# A nanobody against a bacterial four helix bundle protein

The target is a four helix bundle protein from bacteria: MTSQIRRACVSIPANIAEGCGRDGNAELSRFLQIALGSATELEYHVLLARDLDMLTAKDHDWLNSQIDEITKMLISLIQKIRQS

The starting nanobody, numbered sequentially like the target, is: EVQLQASGGGLVQAGGSLRLSCAASGRTIHTFTMAWFRQAPGKEREFVTAIDLIDGTTSYTDSVKGRFTISRDNAKNTVYLEMNSLKPEDTAVYYCATTRNISFSDEIRVEDMNYWGQGTQVTVSS

Backbone model:
């Protein structure tokens, strides 16, 4: 796994945890958007790694599935906070 | 790669209407803004309208406000542009584009887009 993929995998949980420890929906929304940015970066690097034959199709599909679940959850949370 | 297919262009008289479609296909990668740009002959590609794919917020360039409406159908991965009260100055090739950038901004630039459609010609005769 490249260092870009590894950095993105670590940042997603950290940004969620930091947002939860702060007051106010505005700060939480900001950290959720940072987390979503990390998930999006990971998604792109996983796609690139597959195109360069650095990942098997099986590993790509598994990683993409995990990223997709996280991405959908983050979007849903951001939507809810924006509607409050 | 994400592939965008813009369609629905054509020739129309001033005051007429057209509906453009932009359908997304290919590899599934999340993007967060869908935008329409246009390029008239001899001019630079310019922003027309965009929709935030997270919450549906829209933005329009001043010259199209009240005449154009952007919308989306999440079930079909398709964004639409309803163009009413068309003017000869609306004549251009219309491009749809999308970006992985999460920030939705009042100033959406050509440089901010990651994926582009081929474009569809809109010609408004006087």
């Amino acid at each position: 796994m490249t260092s870009q993929i590894r950095r993105a995998c670590v940042s997603i949980p950290a940004n969620i945890a930091e947002g939860c420890g702060r007051d106010g929906n505005a700060e939480l929304s900001r950290f959720l958007q940072i987390a979503l940015g990390s998930a999006t970066e990971l998604e792109y690097h996983v796609l690139l790694a597959r195109d360069l034959d650095m990942l098997t199709a099986k590993d790509h599909d598994w990683l993409n599935s995990q990223i997709d679940e996280i991405t959908k959850m983050l979007i849903s949370l951001i939507q809810k906070i924006r509607q409050s | 790669e994400v592939q965008l297919q813009a369609s629905g262009g054509g020739l129309v008289q001033a005051g007429g209407s057209l509906r453009l479609s932009c359908a997304a296909s290919g590899r599934t990668i999340h993007t967060f803004t869908m935008a329409w740009f246009r390029q008239a002959p001899g001019k630079e590609r310019e922003f027309v309208t965009a929709i935030d794919l997270i919450d549906g917020t829209t933005s329009y360039t001043d010259s199209v406000k009240g005449r154009f409406t952007i919308s989306r159908d999440n079930a079909k991965n398709t964004v639409y542009l309803e163009m009413n009260s068309l003017k000869p100055e609306d004549t251009a090739v219309y491009y749809c584009a999308t970006t992985r950038n999460i920030s939705f901004s009042d100033e959406i630039r050509v440089e901010d887009m990651n994926y582009w459609g081929q474009g569809t010609q809109v010609t408004v005769s006087s």

Every structure and every effect on binding described here is a computed prediction, not a measurement.

## The CDR3 and CDR2 contacts

Ile102Pro, set against the starting design, has the advantage in predicted binding. In the binder's CDR3, Ile102 rests on target Leu36, whereas proline reaches Gln33 and Gly37 as well. Glycine leaves a shallow spot on a helix surface, which a compact ring plausibly suits, and proline may also stiffen the loop. This variant becomes the incumbent, the design that the next variant is built on and compared with.

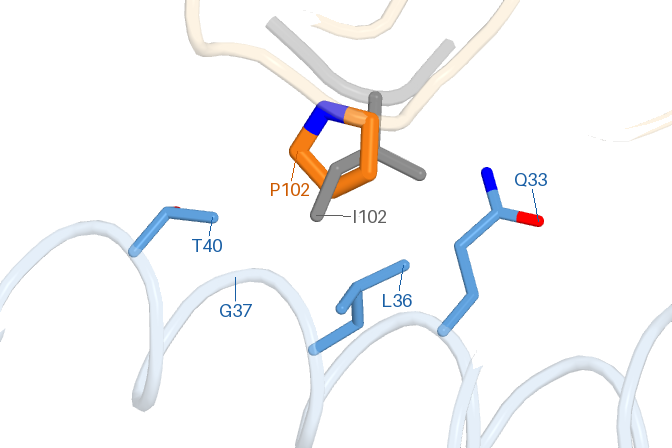
Ile102Pro beside target Gln33, Leu36, Gly37 and Thr40, with the old side chain in gray, the new one in orange and target residues in blue. The close-ups each come from a single predicted structure, whose polar contacts are dashed; only those that persist from model to model count as bonds in the text.

Under the variant combining Phe32Met and Pro102Leu, interaction with the target is predicted to be strongly disfavoured. The incumbent's Phe32, in CDR1, lies against target Leu36, Thr40 and Ile75, with Pro102 sharing Leu36. The variant cannot be placed reliably on the target. Both substitutions exchange a ring for a more flexible chain, but their effects cannot be separated, and neither is kept.

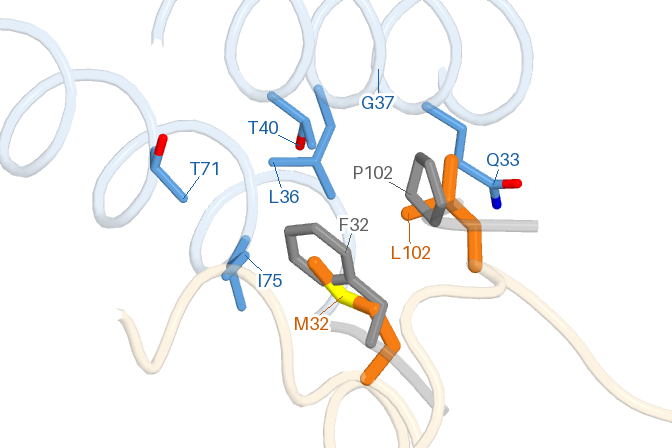
Phe32Met and Pro102Leu with target Gln33, Leu36, Gly37, Thr40, Thr71 and Ile75.

Were the binder to take on Ile54Val and Arg100Gln, the expected result would be a large loss of binding. Its CDR2 residue Ile54 touches target Ile78 and makes a backbone hydrogen bond with Gln79, while its CDR3 residue Arg100 leans on target Tyr44. Valine shortens the first side chain, and glutamine shortens and neutralises the second. Either could matter, since the variant has no dependable modelled position. The incumbent stays.

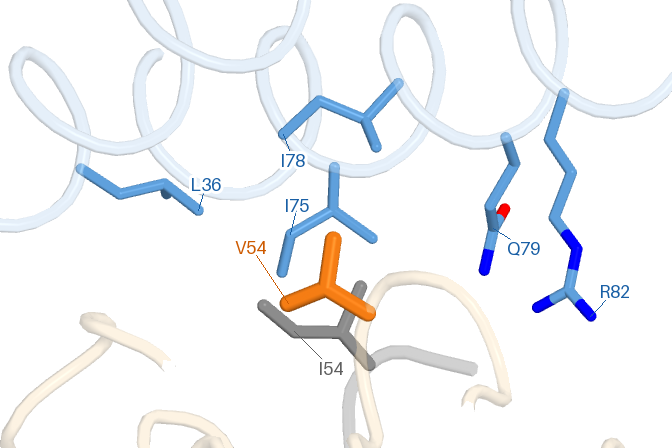
Ile54Val near target Ile75, Ile78, Gln79 and Arg82.

Asp55Ser with Phe104Leu, against the incumbent, falls far behind in predicted binding. Binder Asp55 lies against target Arg82 and forms a salt bridge with it, which uncharged serine cannot do. Binder Phe104 has no consistent contact with the target, though it might support CDR3. The lost charge is a tempting explanation, but it is not tested alone and the variant's placement is uncertain. Both substitutions are dropped.

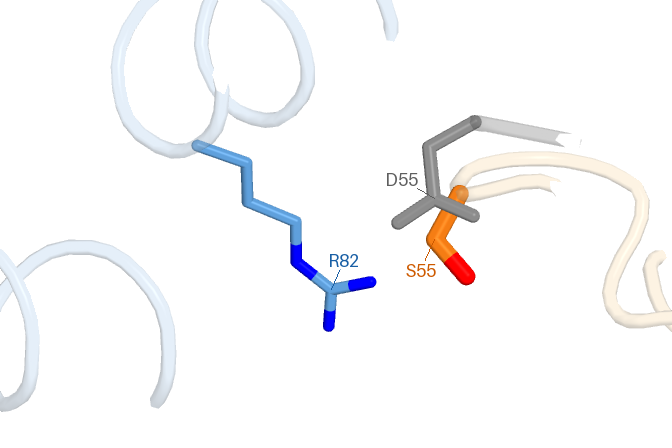
Asp55Ser next to target Arg82.

## CDR1 and the acidic patch

Under the Arg27Lys variant, interaction with the target is predicted to be favoured. In the incumbent, CDR1 residue Arg27 rests against target Leu47. Lysine instead forms salt bridges with target Glu43 and Asp68 and a hydrogen bond with Asn64. The loop rearranges too: binder Ile29 leaves target Glu43 and Tyr44 for Asp68, Thr71 and Lys72, and binder His30 loses its backbone hydrogen bond with Glu43.

Both side chains are positive, so the gain probably comes from where the charge sits, with lysine's small ammonium group fitting between the carboxylates. The incumbent now carries Lys27 and Pro102.

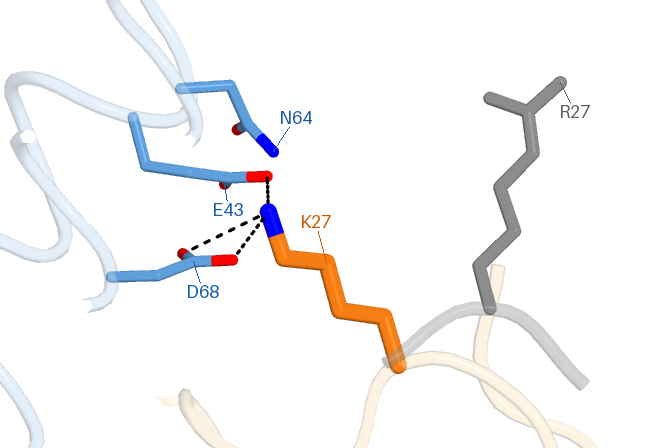
Arg27Lys with target Glu43, Asn64 and Asp68, the old binder laid onto the new pose.

## The rim of the interface and the central patch

Were the binder to adopt Leu53Tyr and Ile54Asn, a large loss of binding would be expected. In its CDR2, Leu53 only grazes target Gln79, while Ile54 supplies the nonpolar contact with Ile78. The variant adds bulk at one position and polarity at the next, and no convincing complex emerges. The pair does not reveal which change is responsible, and it is discarded.

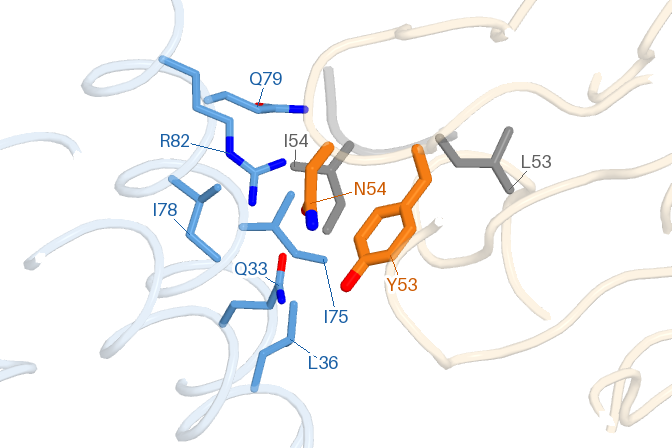
Leu53Tyr and Ile54Asn near target Ile75, Ile78, Gln79 and Arg82, the variant laid onto the earlier design's pose.

Ser103Arg against the incumbent is a tie in predicted binding. Serine at this CDR3 position just brushes target Gln33, and arginine does no more. A long, charged side chain seems to be tolerated here without finding a useful partner. Ser103 remains.

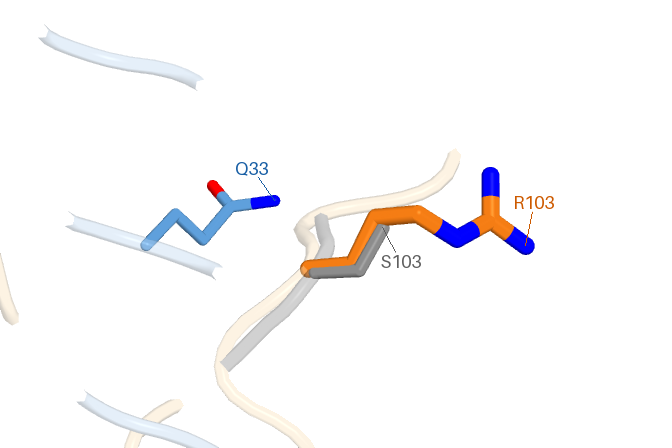
Ser103Arg beside target Gln33.

Under Leu53Phe, interaction with the target is predicted to be heavily disfavoured. Binder Leu53 makes only a glancing contact with target Gln79, yet phenylalanine leaves the complex without a credible arrangement. The contacts do not explain this. An aromatic ring may crowd neighbouring residues or reshape CDR2, which would also fit the variant containing Tyr53. The leucine is retained.

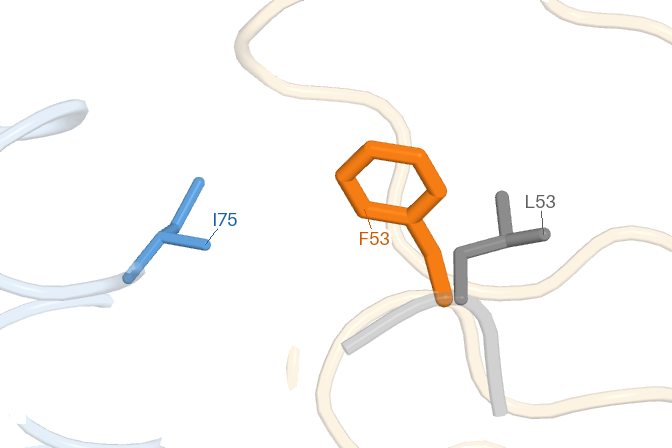
Leu53Phe near target Ile75.

Were the binder to take on Phe32Leu and Arg100Trp, modelled binding would fall sharply. In the present incumbent, Arg100 lies against target Thr40, hydrogen bonds to its backbone and forms a salt bridge with Glu43. Tryptophan cannot supply that charge, and leucine offers less surface than Phe32 to target Leu36, Thr40 and Ile75. The variant has no reliable placement, the cost cannot be divided between the substitutions, and both are rejected.

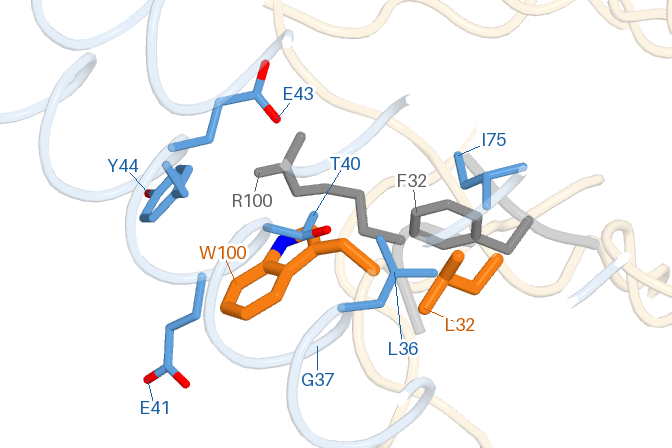
Phe32Leu and Arg100Trp among target Leu36, Thr40, Glu43, Tyr44 and Ile75.

Asp52Ser with Ser103Arg, compared with the incumbent, is at a large disadvantage in predicted binding. The CDR2 residue Asp52 forms a salt bridge with target Arg82, whereas serine holds no lasting contact. Binder Arg103 again only skims target Gln33, and Pro102 loses touch with that residue. Because Ser103Arg alone is a tie on this same incumbent, the lost salt bridge is the likely cause. The incumbent is unchanged.

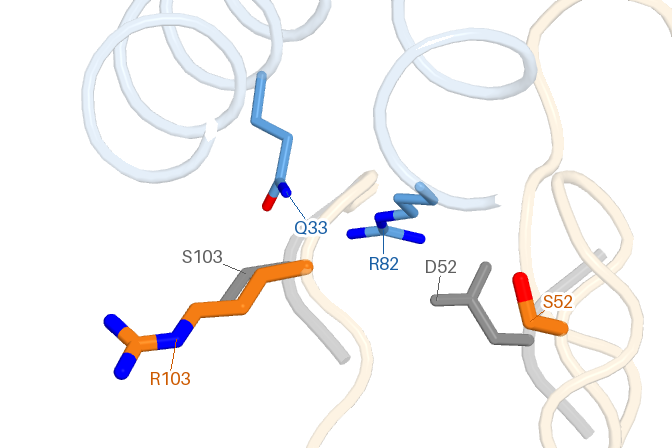
Asp52Ser and Ser103Arg with target Gln33 and Arg82.

Under Glu107Tyr, interaction with the target is expected to be essentially unaffected. Neither glutamate nor tyrosine at this CDR3 position engages the target consistently, which is probably why so different a side chain changes so little. Glu107 stays.

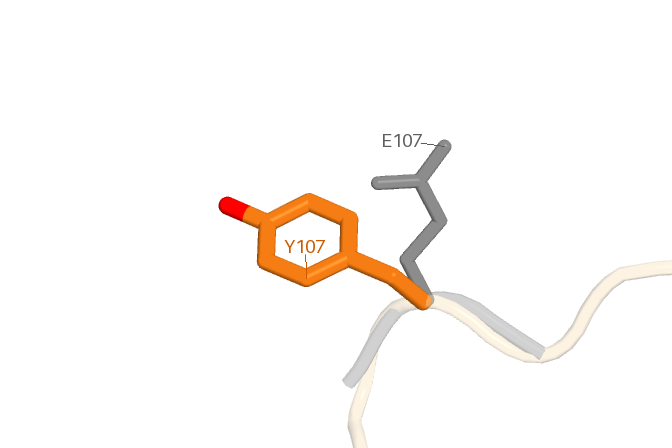
Glu107Tyr, with no target residue close enough to be drawn.

## The hydrophobic contacts of CDR1 and CDR2

Were the binder to take on Phe32Ile, the predicted result would be a severe loss of binding. Its Phe32 spans target Leu36 and Thr40 on one helix and Ile75 on another, and with isoleucine the complex can no longer be modelled with confidence. Isoleucine is also hydrophobic, so this single substitution suggests that the site needs the reach and flat shape of the ring. Phe32 is kept.

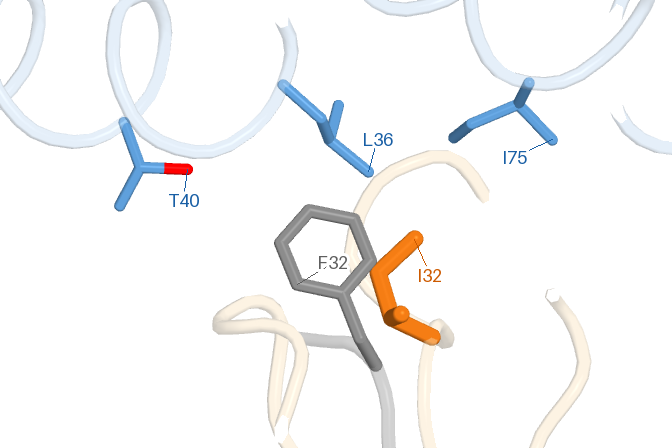
Phe32Ile with target Leu36, Thr40 and Ile75.

Ile29Leu with Ile108Tyr, against the incumbent, takes the advantage in predicted binding. In CDR1, Leu29 touches the same target residues as Ile29 did: Asp68, Thr71 and Lys72. In CDR3, position 108 makes no persistent target contact with either side chain. The contacts therefore leave the gain unexplained. Leucine might fit more comfortably or tyrosine might steady the binder, but neither is tested alone. Both join Lys27 and Pro102 in the new incumbent.

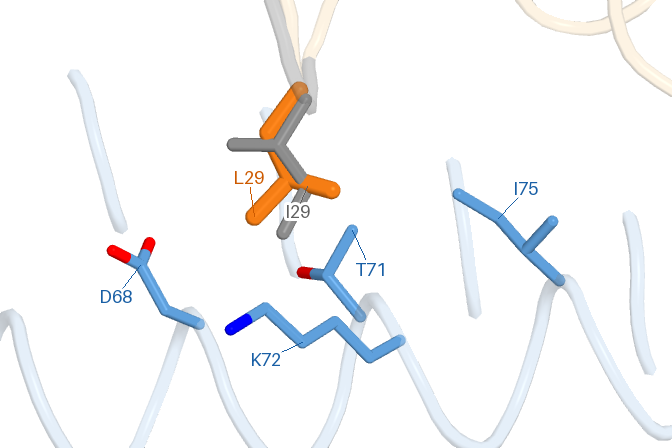
Ile29Leu with target Asp68, Thr71, Lys72 and Ile75.

Under Phe32Val, interaction with the target is predicted to be strongly disfavoured. Valine is smaller still than isoleucine and presumably cannot cover target Leu36, Thr40 and Ile75 as the binder's ring does. Again no trustworthy complex is obtained, as with methionine, leucine and isoleucine here, although the first two came with other substitutions. The incumbent stands.

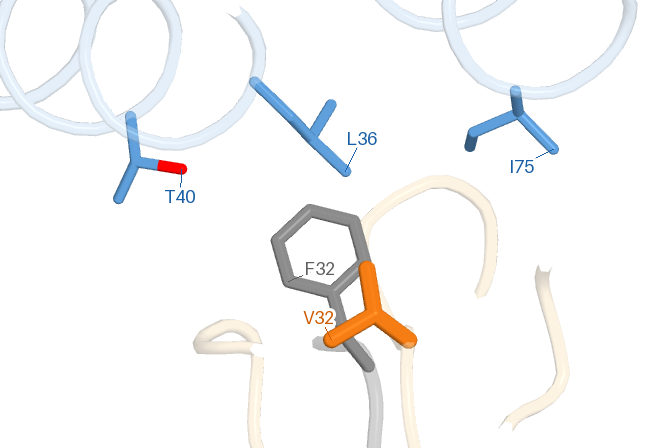
Phe32Val with target Leu36, Thr40 and Ile75.

Were the binder to adopt Ile54Asn alone, a large loss of binding would be expected. Its Ile54 sits against target Ile78 and has a backbone hydrogen bond with Gln79, while the asparagine variant finds no well-defined position. Asparagine could in principle keep a backbone bond, so the likelier problem is a polar amide facing a nonpolar surface. The earlier variant containing the smaller Val54 is also consistent with a need for full hydrophobic coverage. Ile54 remains.

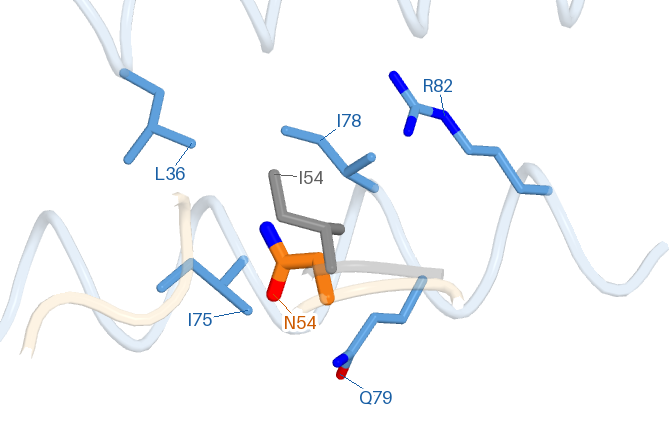
Ile54Asn near target Ile75, Ile78, Gln79 and Arg82, the variant laid onto the earlier design's pose.

## CDR3 along the helix from Gln33 to Tyr44

Arg100Lys, set against the incumbent, is far weaker in predicted binding. The binder's lysine preserves the contact with target Thr40 and the salt bridge with Glu43, but lacks the hydrogen bond to the Thr40 backbone. Charge alone is apparently insufficient: arginine's broad guanidinium group can serve a carboxylate and a backbone carbonyl together. The same exchange helps at binder position 27, so even a conservative substitution depends on local geometry. Arg100 is kept.

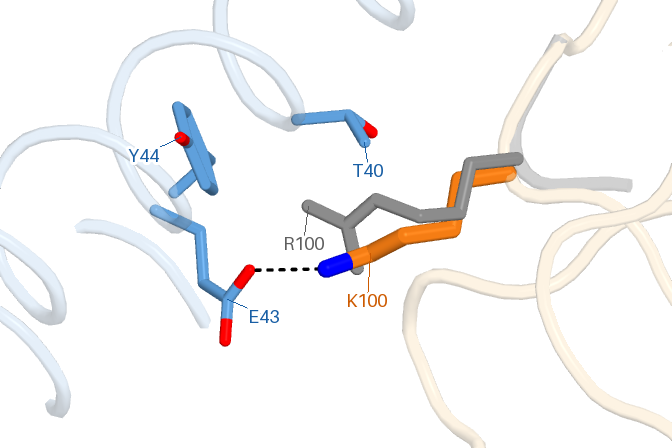
Arg100Lys with target Thr40, Glu43 and Tyr44.

Under Arg100His, interaction with the target is expected to be greatly disfavoured. The binder's histidine still touches target Thr40, but both the backbone hydrogen bond and the Glu43 salt bridge are gone. Elsewhere, binder Lys27 loses its hydrogen bond with target Asn64, and binder Phe32 loses contact with Thr40. Shorter and mostly uncharged, histidine seems unable to anchor this region, and it is not carried forward.

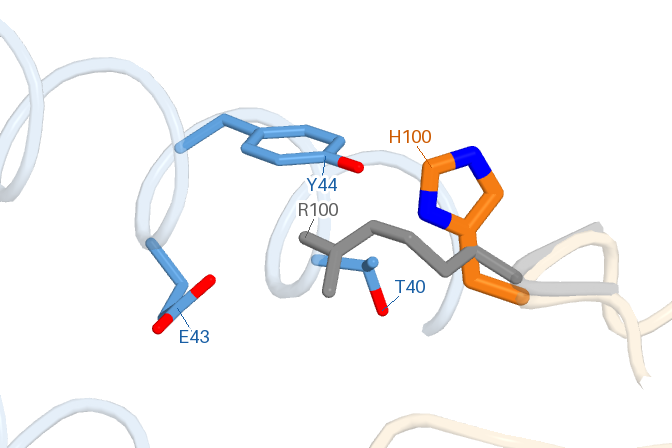
Arg100His with target Thr40, Glu43 and Tyr44.

Were the binder to take on Pro102Tyr, the predicted result would be a large loss of binding. Tyrosine keeps proline's contacts with target Gln33 and Gly37, but exchanges Leu36 for Ile34, and binder Phe32 parts from target Ile75. The large ring may disturb the fit of the neighbouring hydrophobic patch. A preference for a compact, rigid residue would also agree with the results for Ile102 and the variant containing Leu102. Proline stays.

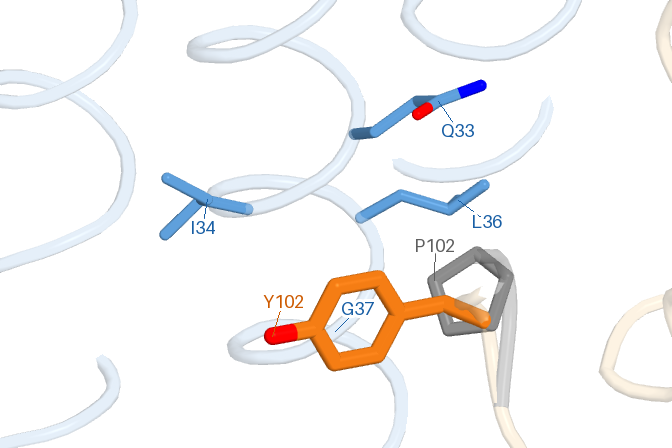
Pro102Tyr with target Gln33, Ile34, Leu36 and Gly37.

## The whole interface

The best design carries Arg27Lys, Ile29Leu, Ile102Pro and Ile108Tyr. Its interface is modelled with confidence, and its predicted binding is far better than that of the starting design.

Its sequence is: EVQLQASGGGLVQAGGSLRLSCAASGKTLHTFTMAWFRQAPGKEREFVTAIDLIDGTTSYTDSVKGRFTISRDNAKNTVYLEMNSLKPEDTAVYYCATTRNPSFSDEYRVEDMNYWGQGTQVTVSS

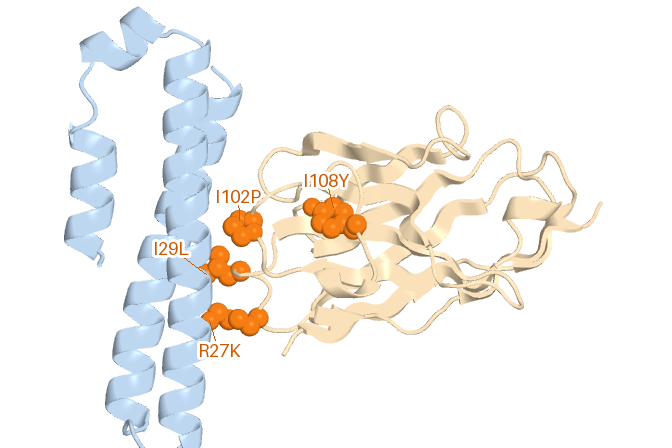
The final complex, with the target in pale blue, the binder in pale orange and side chains that differ from the start as orange spheres.

The predictions favour a hydrophobic centre flanked by matched charges. At the centre, binder Phe32 covers target Leu36, Thr40 and Ile75, compact Pro102 sits by target Gln33, Leu36 and Gly37, and nonpolar Ile54 meets target Ile78.

On the target's acidic flank, they favour binder Lys27 between Glu43 and Asp68, and specifically arginine at position 100 to link Glu43 with the Thr40 backbone. Binder His30, never varied, hydrogen bonds with target Thr40 and Asp68. Binder Leu29 lies alongside, though its benefit cannot be separated from that of Tyr108. On the other flank, target Arg82 pairs with the binder's Asp52 and Asp55, with firmer evidence for needing the acid at 52.

The predictions argue against aliphatic replacements for binder Phe32, aromatic bulk at 53 or 102, a polar residue at 54, any tested substitute for Arg100, and removal of the acids facing target Arg82. Binder positions 103 and 107 accept the substitutions tried but gain nothing from them.